# Antibody edits against a MarR family regulator

The target is a MarR family winged helix-turn-helix transcriptional regulator from Marinicella.

Target sequence: MNQPNANTQTLIQLWTQTNALVRQLDAHLGAVHGLGFAEYMALHHLNAAPQLMLRRIDLARVLCRSASGVTKMLNPMEKVGLVSKQVNPRDARVSLVKLTAAGLRSYQQANNSLNQLSAGVFQHLDTADAEQLHGLLSGLST

Starting heavy (HC) and light (LC) chains, each numbered sequentially: VH: QVQLLESGAVLARPGTSVKISCKASGFYISLYIMHWVKQRPGQGLEWIGGNDNVFDTTMYDPKFQGRVTITADTSTSTVFMELSSLRSEDTAVYYCARESSGSLAYWGQGTLVTVSS VL: DIQMTQSPSSLSASVGDRVTITCKASQDIDHFVSWYQQKPEKAPKSLIYYTDFLQDGVPSRFSGSGSGTDYTLTISSLQPEDFATYYCLQSHSNPLTFGGGTKVEIK

Folding the sequences together gives this model.
Amino acid sequence: MNQPNANTQTLIQLWTQTNALVRQLDAHLGAVHGLGFAEYMALHHLNAAPQLMLRRIDLARVLCRSASGVTKMLNPMEKVGLVSKQVNPRDARVSLVKLTAAGLRSYQQANNSLNQLSAGVFQHLDTADAEQLHGLLSGLST
Amino acid sequence: QVQLLESGAVLARPGTSVKISCKASGFYISLYIMHWVKQRPGQGLEWIGGNDNVFDTTMYDPKFQGRVTITADTSTSTVFMELSSLRSEDTAVYYCARESSGSLAYWGQGTLVTVSS
Amino acid sequence: DIQMTQSPSSLSASVGDRVTITCKASQDIDHFVSWYQQKPEKAPKSLIYYTDFLQDGVPSRFSGSGSGTDYTLTISSLQPEDFATYYCLQSHSNPLTFGGGTKVEIK
């Protein structure tokens, strides 16, 4: 009878903790900022990108989502002015997404809330444990 | 606290190479674009290039293309800039910086490179 | 390449003065301008990003404005610690380019 080995059990625990944390972050960001965690992650990657801009396909890649999934997320974000769609003037087939000034402000306000929540999430881990966890996660093959 | 700590001053001869390090603390370099900026004595600031660690791409000012190599080691939280075929006009302070929100928000203390002929 | 023409190259001012520094880009940079303060033998310090966002820890006497090709840094009431060289940077297009700098000196 095959059952999960230690590595598989660790993956199950990682999945469980990650989804629980995302649910908690979604609830708080939604209540305070009208922003889901997936939308926050989109704003984060645009903020880190040159010209505050990414190709839609690159945004989908870093969010681990399909192109259609990213489009569904971006449409309401554009409607409320957090992002804007751009067309590459040299190739109209290339769809670009740019962070707006309003999106940048929303991202920064969300960071204040997330920094506060992150303190609670890590309240039982000291600094050395949190740094070790980050290094161990970085060691996983993806 | 975000900090960028650069390696120490270097005295080099023309035609040789120098490799400068920039160690980050308080953030993960894998999440950001890291830049290098040159300042000659008594002169202004000049962008050299940057490494986008999210997409694993590197950009250079054409003036430096072919002589500069920017790399990163995320396991040690360190970015490197290697400049080859050194000339007297390469005598400068070299800063590393982290990009955020379309700007260079955090800077290293600078590394003086002196190229003596 | 986008050229950033910064003016004036130097100015003399007294404590309490209003100081205005301008940067003109050779093409529209869509608010992708940031401002830096540098004191002798020190690294630049970020003041303003994306035209008018104040960096954390920067006093509110600093402000930025502008659009298109024309951008301005303003110090509303100059303080003794504000005597430094100031730079603009465009981050609209690679290569990133700095203005030539403005040295603010005590009168």
């Amino acid at each position: 009878m095959n059952q999960p080995n230690a590595n598989t059990q660790t993956l199950i625990q990682l999945w469980t903790q990650t989804n629980a944390l995302v649910r908690q972050l979604d609830a708080h960001l939604g209540a305070v900022h009208g922003l889901g965690f997936a939308e926050y992650m989109a704003l984060h990657h645009l903020n880190a990108a040159p010209q505050l801009m990414l190709r839609r396909i690159d945004l989908a890649r870093v969010l681990c989502r399909s192109a259609s999934g990213v489009t569904k997320m971006l449409n309401p974000m554009e409607k409320v002015g957090l992002v804007s769609k751009q067309v590459n003037p040299r190739d109209a087939r290339v769809s670009l997404v740019k962070l707006t000034a309003a999106g940048l402000r929303s991202y920064q306000q969300a960071n204040n809330s997330l920094n506060q929540l992150s303190a609670g999430v890590f309240q039982h881990l000291d600094t050395a444990d949190a740094e070790q966890l980050h290094g161990l996660l970085s060691g996983l093959s993806t | 606290q975000v900090q960028l700590l650069e390696s120490g001053a270097v005295l080099a001869r023309p035609g040789t190479s120098v490799k400068i390090s920039c160690k980050a603390s308080g953030f993960y370099i894998s999440l950001y674009i890291m830049h290098w900026v040159k300042q000659r004595p008594g002169q202004g600031l000049e962008w050299i290039g940057g490494n986008d660690n999210v997409f694993d791409t590197t950009m250079y000012d054409p003036k430096f293309q072919g002589r500069v190599t920017i790399t990163a080691d995320t396991s040690t939280s360190t970015v490197f800039m290697e400049l080859s075929s050194l000339r007297s006009e390469d005598t400068a302070v070299y800063y590393c910086a982290r990009e955020s929100s379309g700007s260079l928000a955090y800077w290293g203390q600078g590394t003086l490179v002196t190229v003596s002929s | 390449d986008i050229q950033m023409t910064q003016s004036p190259s130097s100015l003399s001012a007294s404590v309490g003065d209003r100081v205005t520094i301008t940067c003109k880009a050779s093409q529209d940079i869509d608010h992708f301008v940031s401002w830096y303060q540098q004191k002798p033998e020190k690294a630049p310090k970020s003041l303003i990003y994306y035209t008018d966002f104040l960096q954390d820890g920067v006093p509110s006497r600093f402000s930025g404005s502008g659009s298109g090709t024309d951008y301005t840094l303003t110090i509303s009431s100059l303080q003794p610690e504000d005597f430094a060289t100031y730079y603009c940077l465009q981050s609209h297009s690679n290569p990133l380019t700095f203005g030539g700098g403005t040295k603010v000196e005590i009168k």

Nothing here is measured in a laboratory; all structures and binding effects are computed predictions.

## Step 1: HC L31Q

Does HC L31Q reduce the binder's affinity for the target? No, predicted affinity increases. In CDR-H1, Leu31 only grazes target Ala48, whereas Gln31 hydrogen-bonds to target His44. An amide probably suits this spot because it offers the histidine a polar partner, which leucine cannot. The edit enters the parent sequence.

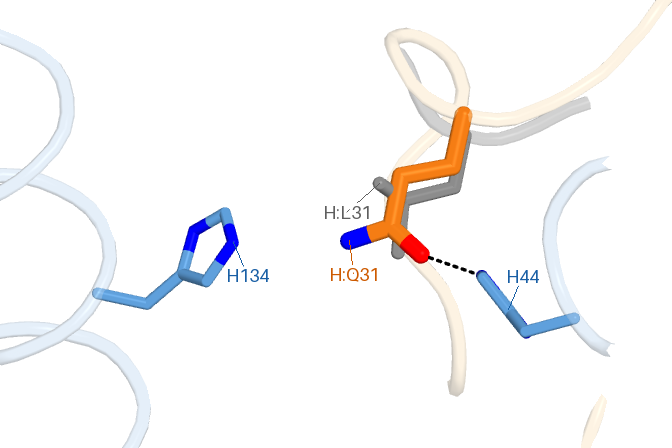
HC L31Q with target His44 and His134, showing the old side chain in gray, the new one in orange and target residues in blue. The close-ups each come from a single predicted structure, whose polar contacts are dashed; only those that persist from model to model count as bonds in the text.

## Step 2: HC Y28V/S101G and LC F53Y/S91A

Assuming the HC Y28V/S101G, LC F53Y/S91A variant were built, would it outbind the parent sequence? Probably not; it is predicted to fall far short and is dropped. In the parent sequence, HC Tyr28 rests on target His134, HC Ser101 hydrogen-bonds to target Asn47, LC Phe53 lies against target Leu104, Arg105 and Gln108, and LC Ser91 brushes target Gln51. The variant has no reliable placement, so its contacts are unknown. Losing a ring and a hydroxyl from the heavy chain may matter, but no edit can be singled out.

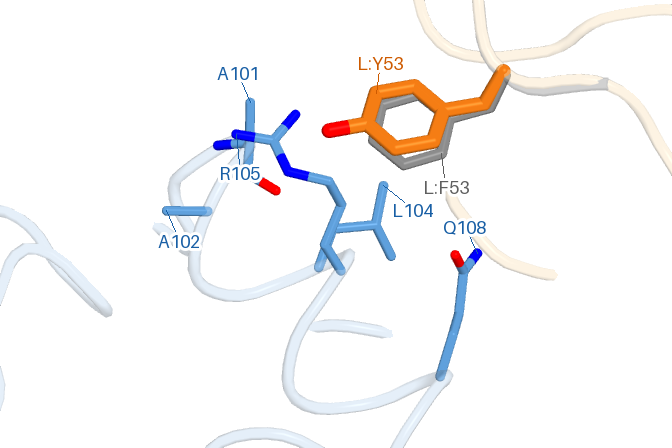
LC F53Y, laid onto the earlier design's pose, with target Ala101, Leu104, Arg105 and Gln108.

## Step 3: LC H92Y

Could LC H92Y give the binder a tighter hold? No, the modelled hold stays similar. Histidine and tyrosine at this CDR-L3 position both hydrogen-bond to target Gln51 through their backbone, which plausibly explains why the choice of ring matters little. The parent sequence stays.

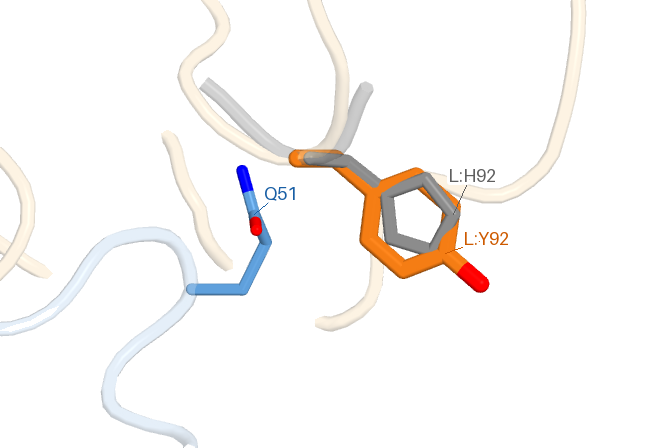
LC H92Y with target Gln51.

## Step 4: HC E99F

Is binding lost with HC E99F? No, a large gain is predicted. Glu99 in CDR-H3 makes only glancing contact with the target loop at Ala49, Pro50 and Gln51, while Phe99 packs against Pro50. Aromatic faces sit well on proline rings, and the swap may also spare the cost of burying an unpaired charge. Phe99 is carried forward.

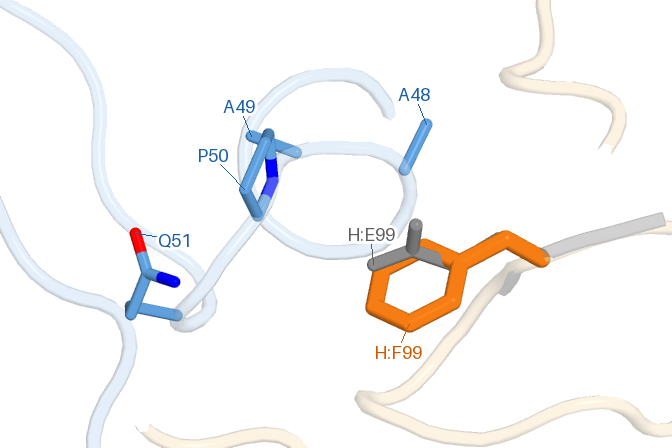
HC E99F with target Ala48, Ala49, Pro50 and Gln51.

## Step 5: HC G102Q

How would binding shift if the binder took on HC G102Q? It would likely weaken, according to the prediction. Gly102 in CDR-H3 hardly reaches target Leu52. Gln102 presses against target Gln51 and Leu52 and hydrogen-bonds to their backbone, so the contacts alone do not explain the decline. Perhaps the loop needs glycine's flexibility or small size. Gly102 stays.

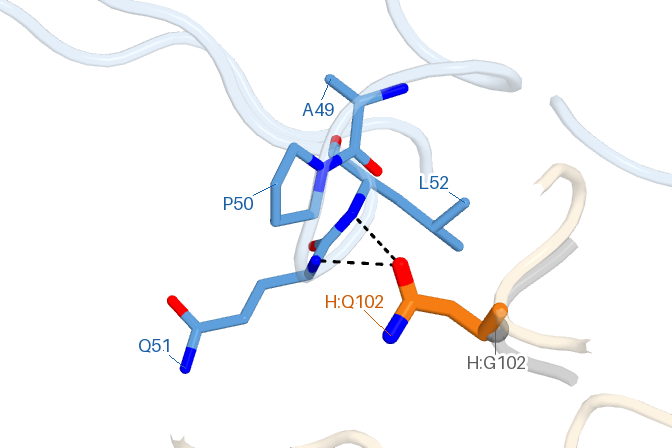
HC G102Q with target Ala49, Pro50, Gln51 and Leu52.

## Step 6: LC H92Y

Does LC H92Y reduce affinity now that HC Phe99 is present? No, computed affinity seems steady. The backbone bond to target Gln51 again survives the swap. Elsewhere, HC Phe55 picks up contact with target Arg61, without evident benefit. The parent sequence is unchanged.

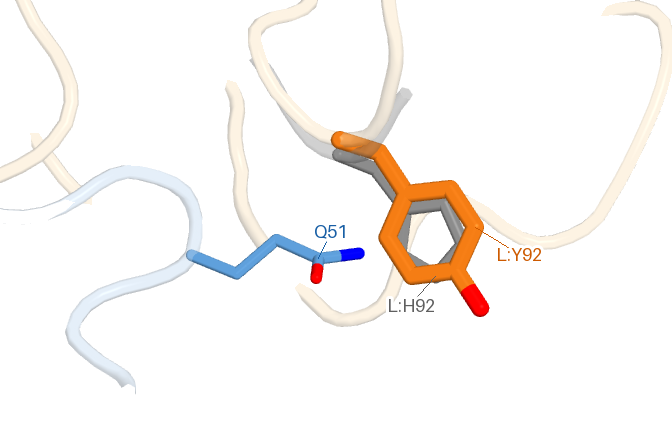
LC H92Y with target Gln51.

## Step 7: HC S30D/D52Y/N53Q and LC H92Y

If HC S30D/D52Y/N53Q and LC H92Y were combined, would the variant beat the parent sequence? Most likely, yes; binding is predicted to improve. None of the original HC residues has a lasting target contact. Now Asp30 in CDR-H1 hydrogen-bonds to target His134 and Tyr52 in CDR-H2 packs on target Pro50, while Gln53 remains unengaged. LC Tyr92 keeps its backbone bond.

Elsewhere, HC Gln31, Val54 and Phe55 gain packing on target His44, Val62 and Arg61, respectively, and LC Tyr49 loses it on target Leu104. Since LC H92Y alone is neutral, the heavy-chain edits are the likelier cause, though their shares are unknown. All four edits join the parent sequence.

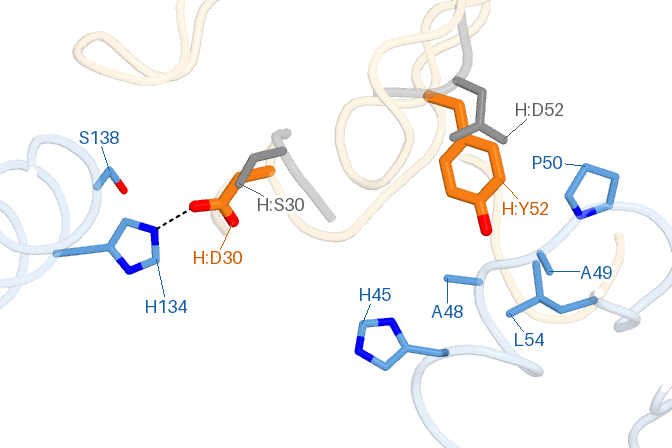
HC D52Y and S30D with target residues including Pro50 and His134.

## Step 8: HC Y32F and LC Y50N/F53Y/S91K

Could HC Y32F with LC Y50N/F53Y/S91K tighten the hold? No, the predicted hold is far looser, and the set is discarded. Beforehand, LC Tyr50 and Phe53 of CDR-L2 together cover target Leu52, Ala101, Leu104 and Arg105. HC Tyr32 skims target His44 and Ala48, and LC Ser91 skims target Gln51. Afterward, the binder cannot be positioned with confidence. A small amide on a largely nonpolar patch or a long lysine replacing serine could be responsible, but both are conjecture.

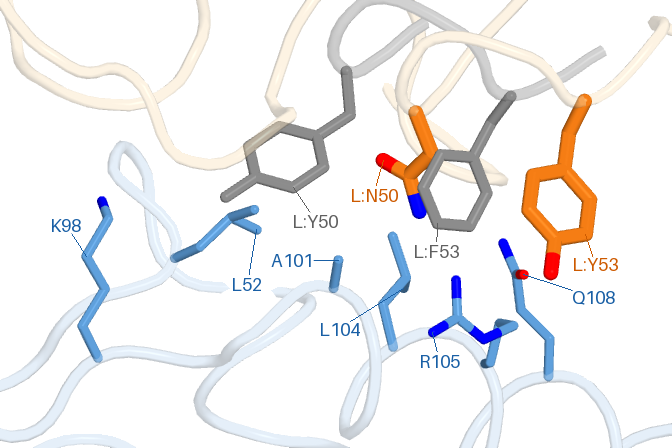
LC F53Y and Y50N with target residues including Leu52, Ala101, Leu104 and Arg105.

## Step 9: LC Y50L

Is binding lost with LC Y50L? No, it is preserved in the model. Leu50 keeps the tyrosine's contact with target Leu52 but gives up target Ala101 and Leu104, and HC Ser101 also leaves Leu104. Nonpolar contact with Leu52 may be enough at this position. With nothing gained, Tyr50 stays.

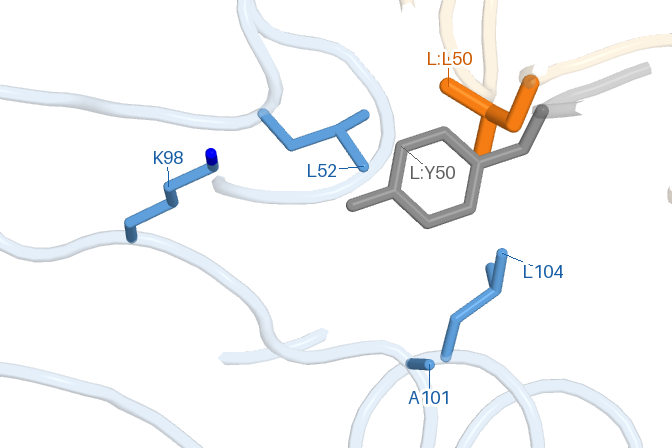
LC Y50L with target Leu52, Lys98, Ala101 and Leu104.

## Step 10: HC Y28R/D30E/Y52L and LC F53M

How would binding respond to HC Y28R/D30E/Y52L with LC F53M? It is predicted to weaken sharply. HC Arg28 keeps target His134 but loses the tyrosine's contact with Glu131. HC Glu30 lacks the aspartate's bond to His134, and HC Leu52 no longer engages target Pro50. LC Met53 retains target Leu104 and Arg105 but not Ala101.

HC Tyr32 gains target Ala48, but HC Gln31, Val54 and Ser101 all lose packing. Flexible side chains seem poor substitutes for these rings and the short aspartate, although the blame cannot be divided. None is kept.

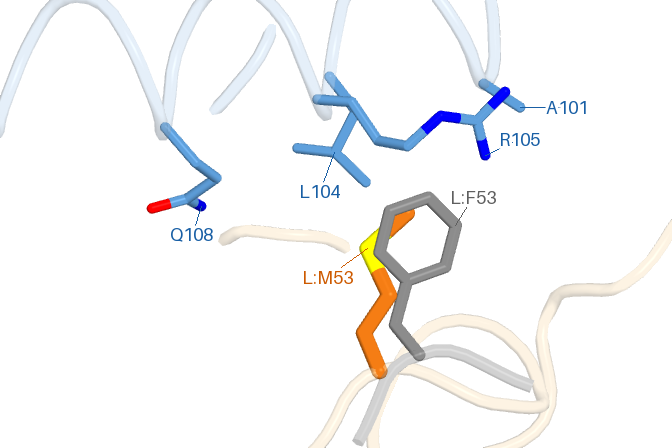
LC F53M with target Ala101, Leu104, Arg105 and Gln108.

## Step 11: LC D52G

Does LC D52G reduce affinity? No, predicted affinity holds steady. Asp52 in CDR-L2 only just reaches target Arg105, and glycine makes no stable contact. HC Ser101 also slips off target Leu104. Despite their opposite charges, the aspartate and arginine apparently contribute little as a pair. The parent sequence stands.

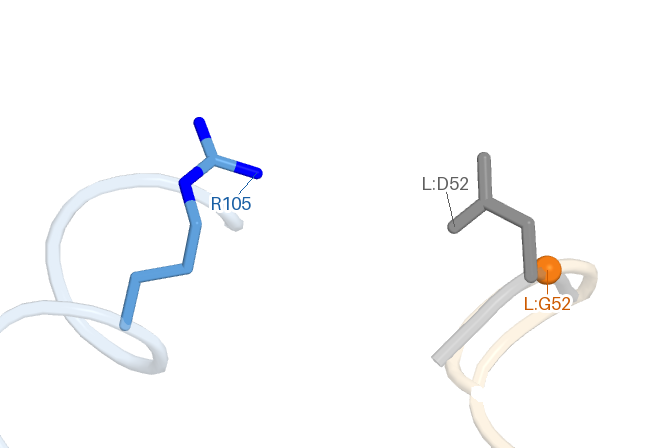
LC D52G with target Arg105.

## Step 12: HC Y52W/S100D and LC D52G/S91I

Would a variant built with HC Y52W/S100D and LC D52G/S91I bind better than the parent sequence? Probably not; it falls short in the prediction and is set aside. HC Trp52 spreads beyond target Pro50 to Ala49 and Leu54. HC Asp100 and LC Ile91, like the serines they replace, only brush target Asn47 and Gln51, respectively, and LC Gly52 gives up its slight contact with target Arg105.

HC Phe99 and LC Tyr49 gain packing, while HC Gln31 and Ser101 lose some. LC D52G is neutral alone, so added bulk or charge from the other edits is more suspect, though the contacts identify no clear cause.

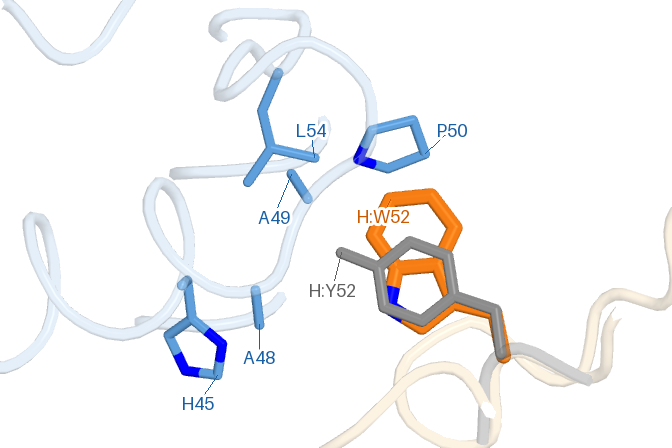
HC Y52W with target residues including Ala49, Pro50 and Leu54.

## Step 13: LC F32Y/Y49I/Y50D/F53M

Could LC F32Y/Y49I/Y50D/F53M secure a tighter hold? No, the computed hold is looser. Tyr32 in CDR-L1 adds hydrogen bonds to target Lys98 and the Gln51 backbone, but leaves target Leu52. Framework Ile49 loses the tyrosine's bond to target Gln108 and scarcely meets Leu104. Asp50 disengages from the target, and Met53 retains only Leu104. HC Tyr32 gains target Ala48.

Thinner cover over the target's nonpolar patch probably outweighs the new bonds, though no edit is isolated. The parent sequence is retained.

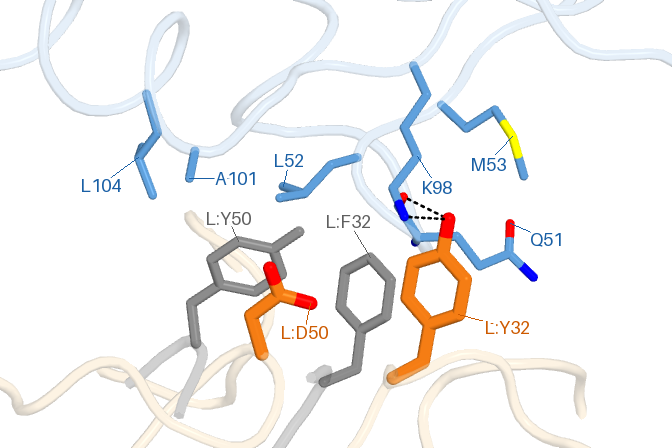
LC F32Y and Y50D with target residues including Gln51, Leu52, Lys98 and Leu104.

## Step 14: HC Y28H/F99V/S101Q and LC F53L

Is binding lost with HC Y28H/F99V/S101Q and LC F53L? Yes, predicted binding declines steeply, and no trustworthy pose emerges. The edits replace HC Tyr28 on target Glu131 and His134, HC Phe99 on target Pro50, HC Ser101 bonded to target Asn47, and LC Phe53 on target Ala101, Leu104 and Arg105. Given step 4, removing Phe99 plausibly contributes, but any of the others could too. The variant is dropped.

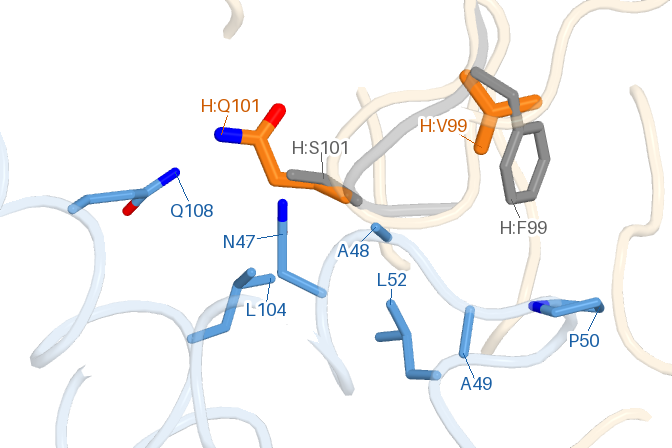
HC S101Q and F99V with target residues including Asn47 and Pro50.

## The resulting design

The best design comes from step 7 and carries HC S30D/L31Q/D52Y/N53Q/E99F and LC H92Y. It is predicted to bind far better than the starting design, with a confidently modelled interface.

Final sequence: VH: QVQLLESGAVLARPGTSVKISCKASGFYIDQYIMHWVKQRPGQGLEWIGGNYQVFDTTMYDPKFQGRVTITADTSTSTVFMELSSLRSEDTAVYYCARFSSGSLAYWGQGTLVTVSS VL: DIQMTQSPSSLSASVGDRVTITCKASQDIDHFVSWYQQKPEKAPKSLIYYTDFLQDGVPSRFSGSGSGTDYTLTISSLQPEDFATYYCLQSYSNPLTFGGGTKVEIK

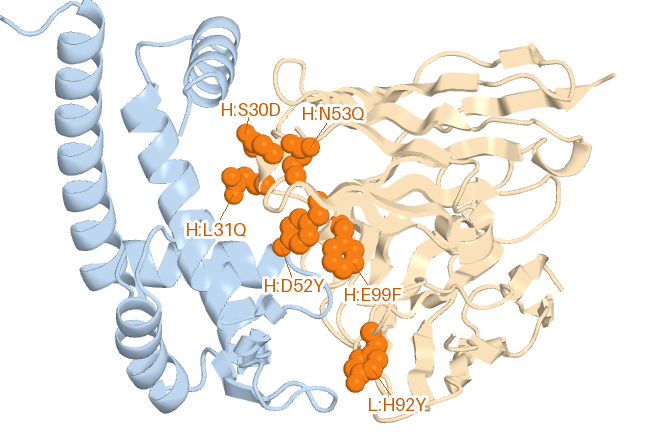
The whole final complex, with the target in pale blue, the binder in pale orange and side chains that differ from the start as orange spheres.

## What the predictions favor for this target

The predictions favor nonpolar packing around target Pro50, above all from HC Phe99, joined by HC Ile33 and Tyr52. They also favor polar partners for the target's histidines: HC Gln31 for His44 and, less certainly, HC Asp30 for His134. The single edits support Phe99 and Gln31 most directly.

On the light chain, the favored design covers target Leu52, Ala101, Leu104 and Arg105 with the rings of Phe32, Tyr50 and Phe53, although leucine is tolerated at LC 50. LC Asp30 forms a salt bridge with target Lys98, and LC Tyr49 bonds to target Gln108. On the heavy chain, Ser101 bonds to target Asn47, and Phe55 lies across target Leu54, Asp58, Arg61 and Val62. These last four contacts are never tested alone. LC 92 accepts histidine or tyrosine, and LC 52 can do without its charge.

The predictions argue against glutamine in place of HC Gly102, despite its extra contacts. They also discourage replacing HC Tyr28, HC Ser101 or LC Phe53, or putting asparagine or aspartate at LC 50, though those warnings rest only on combined edits.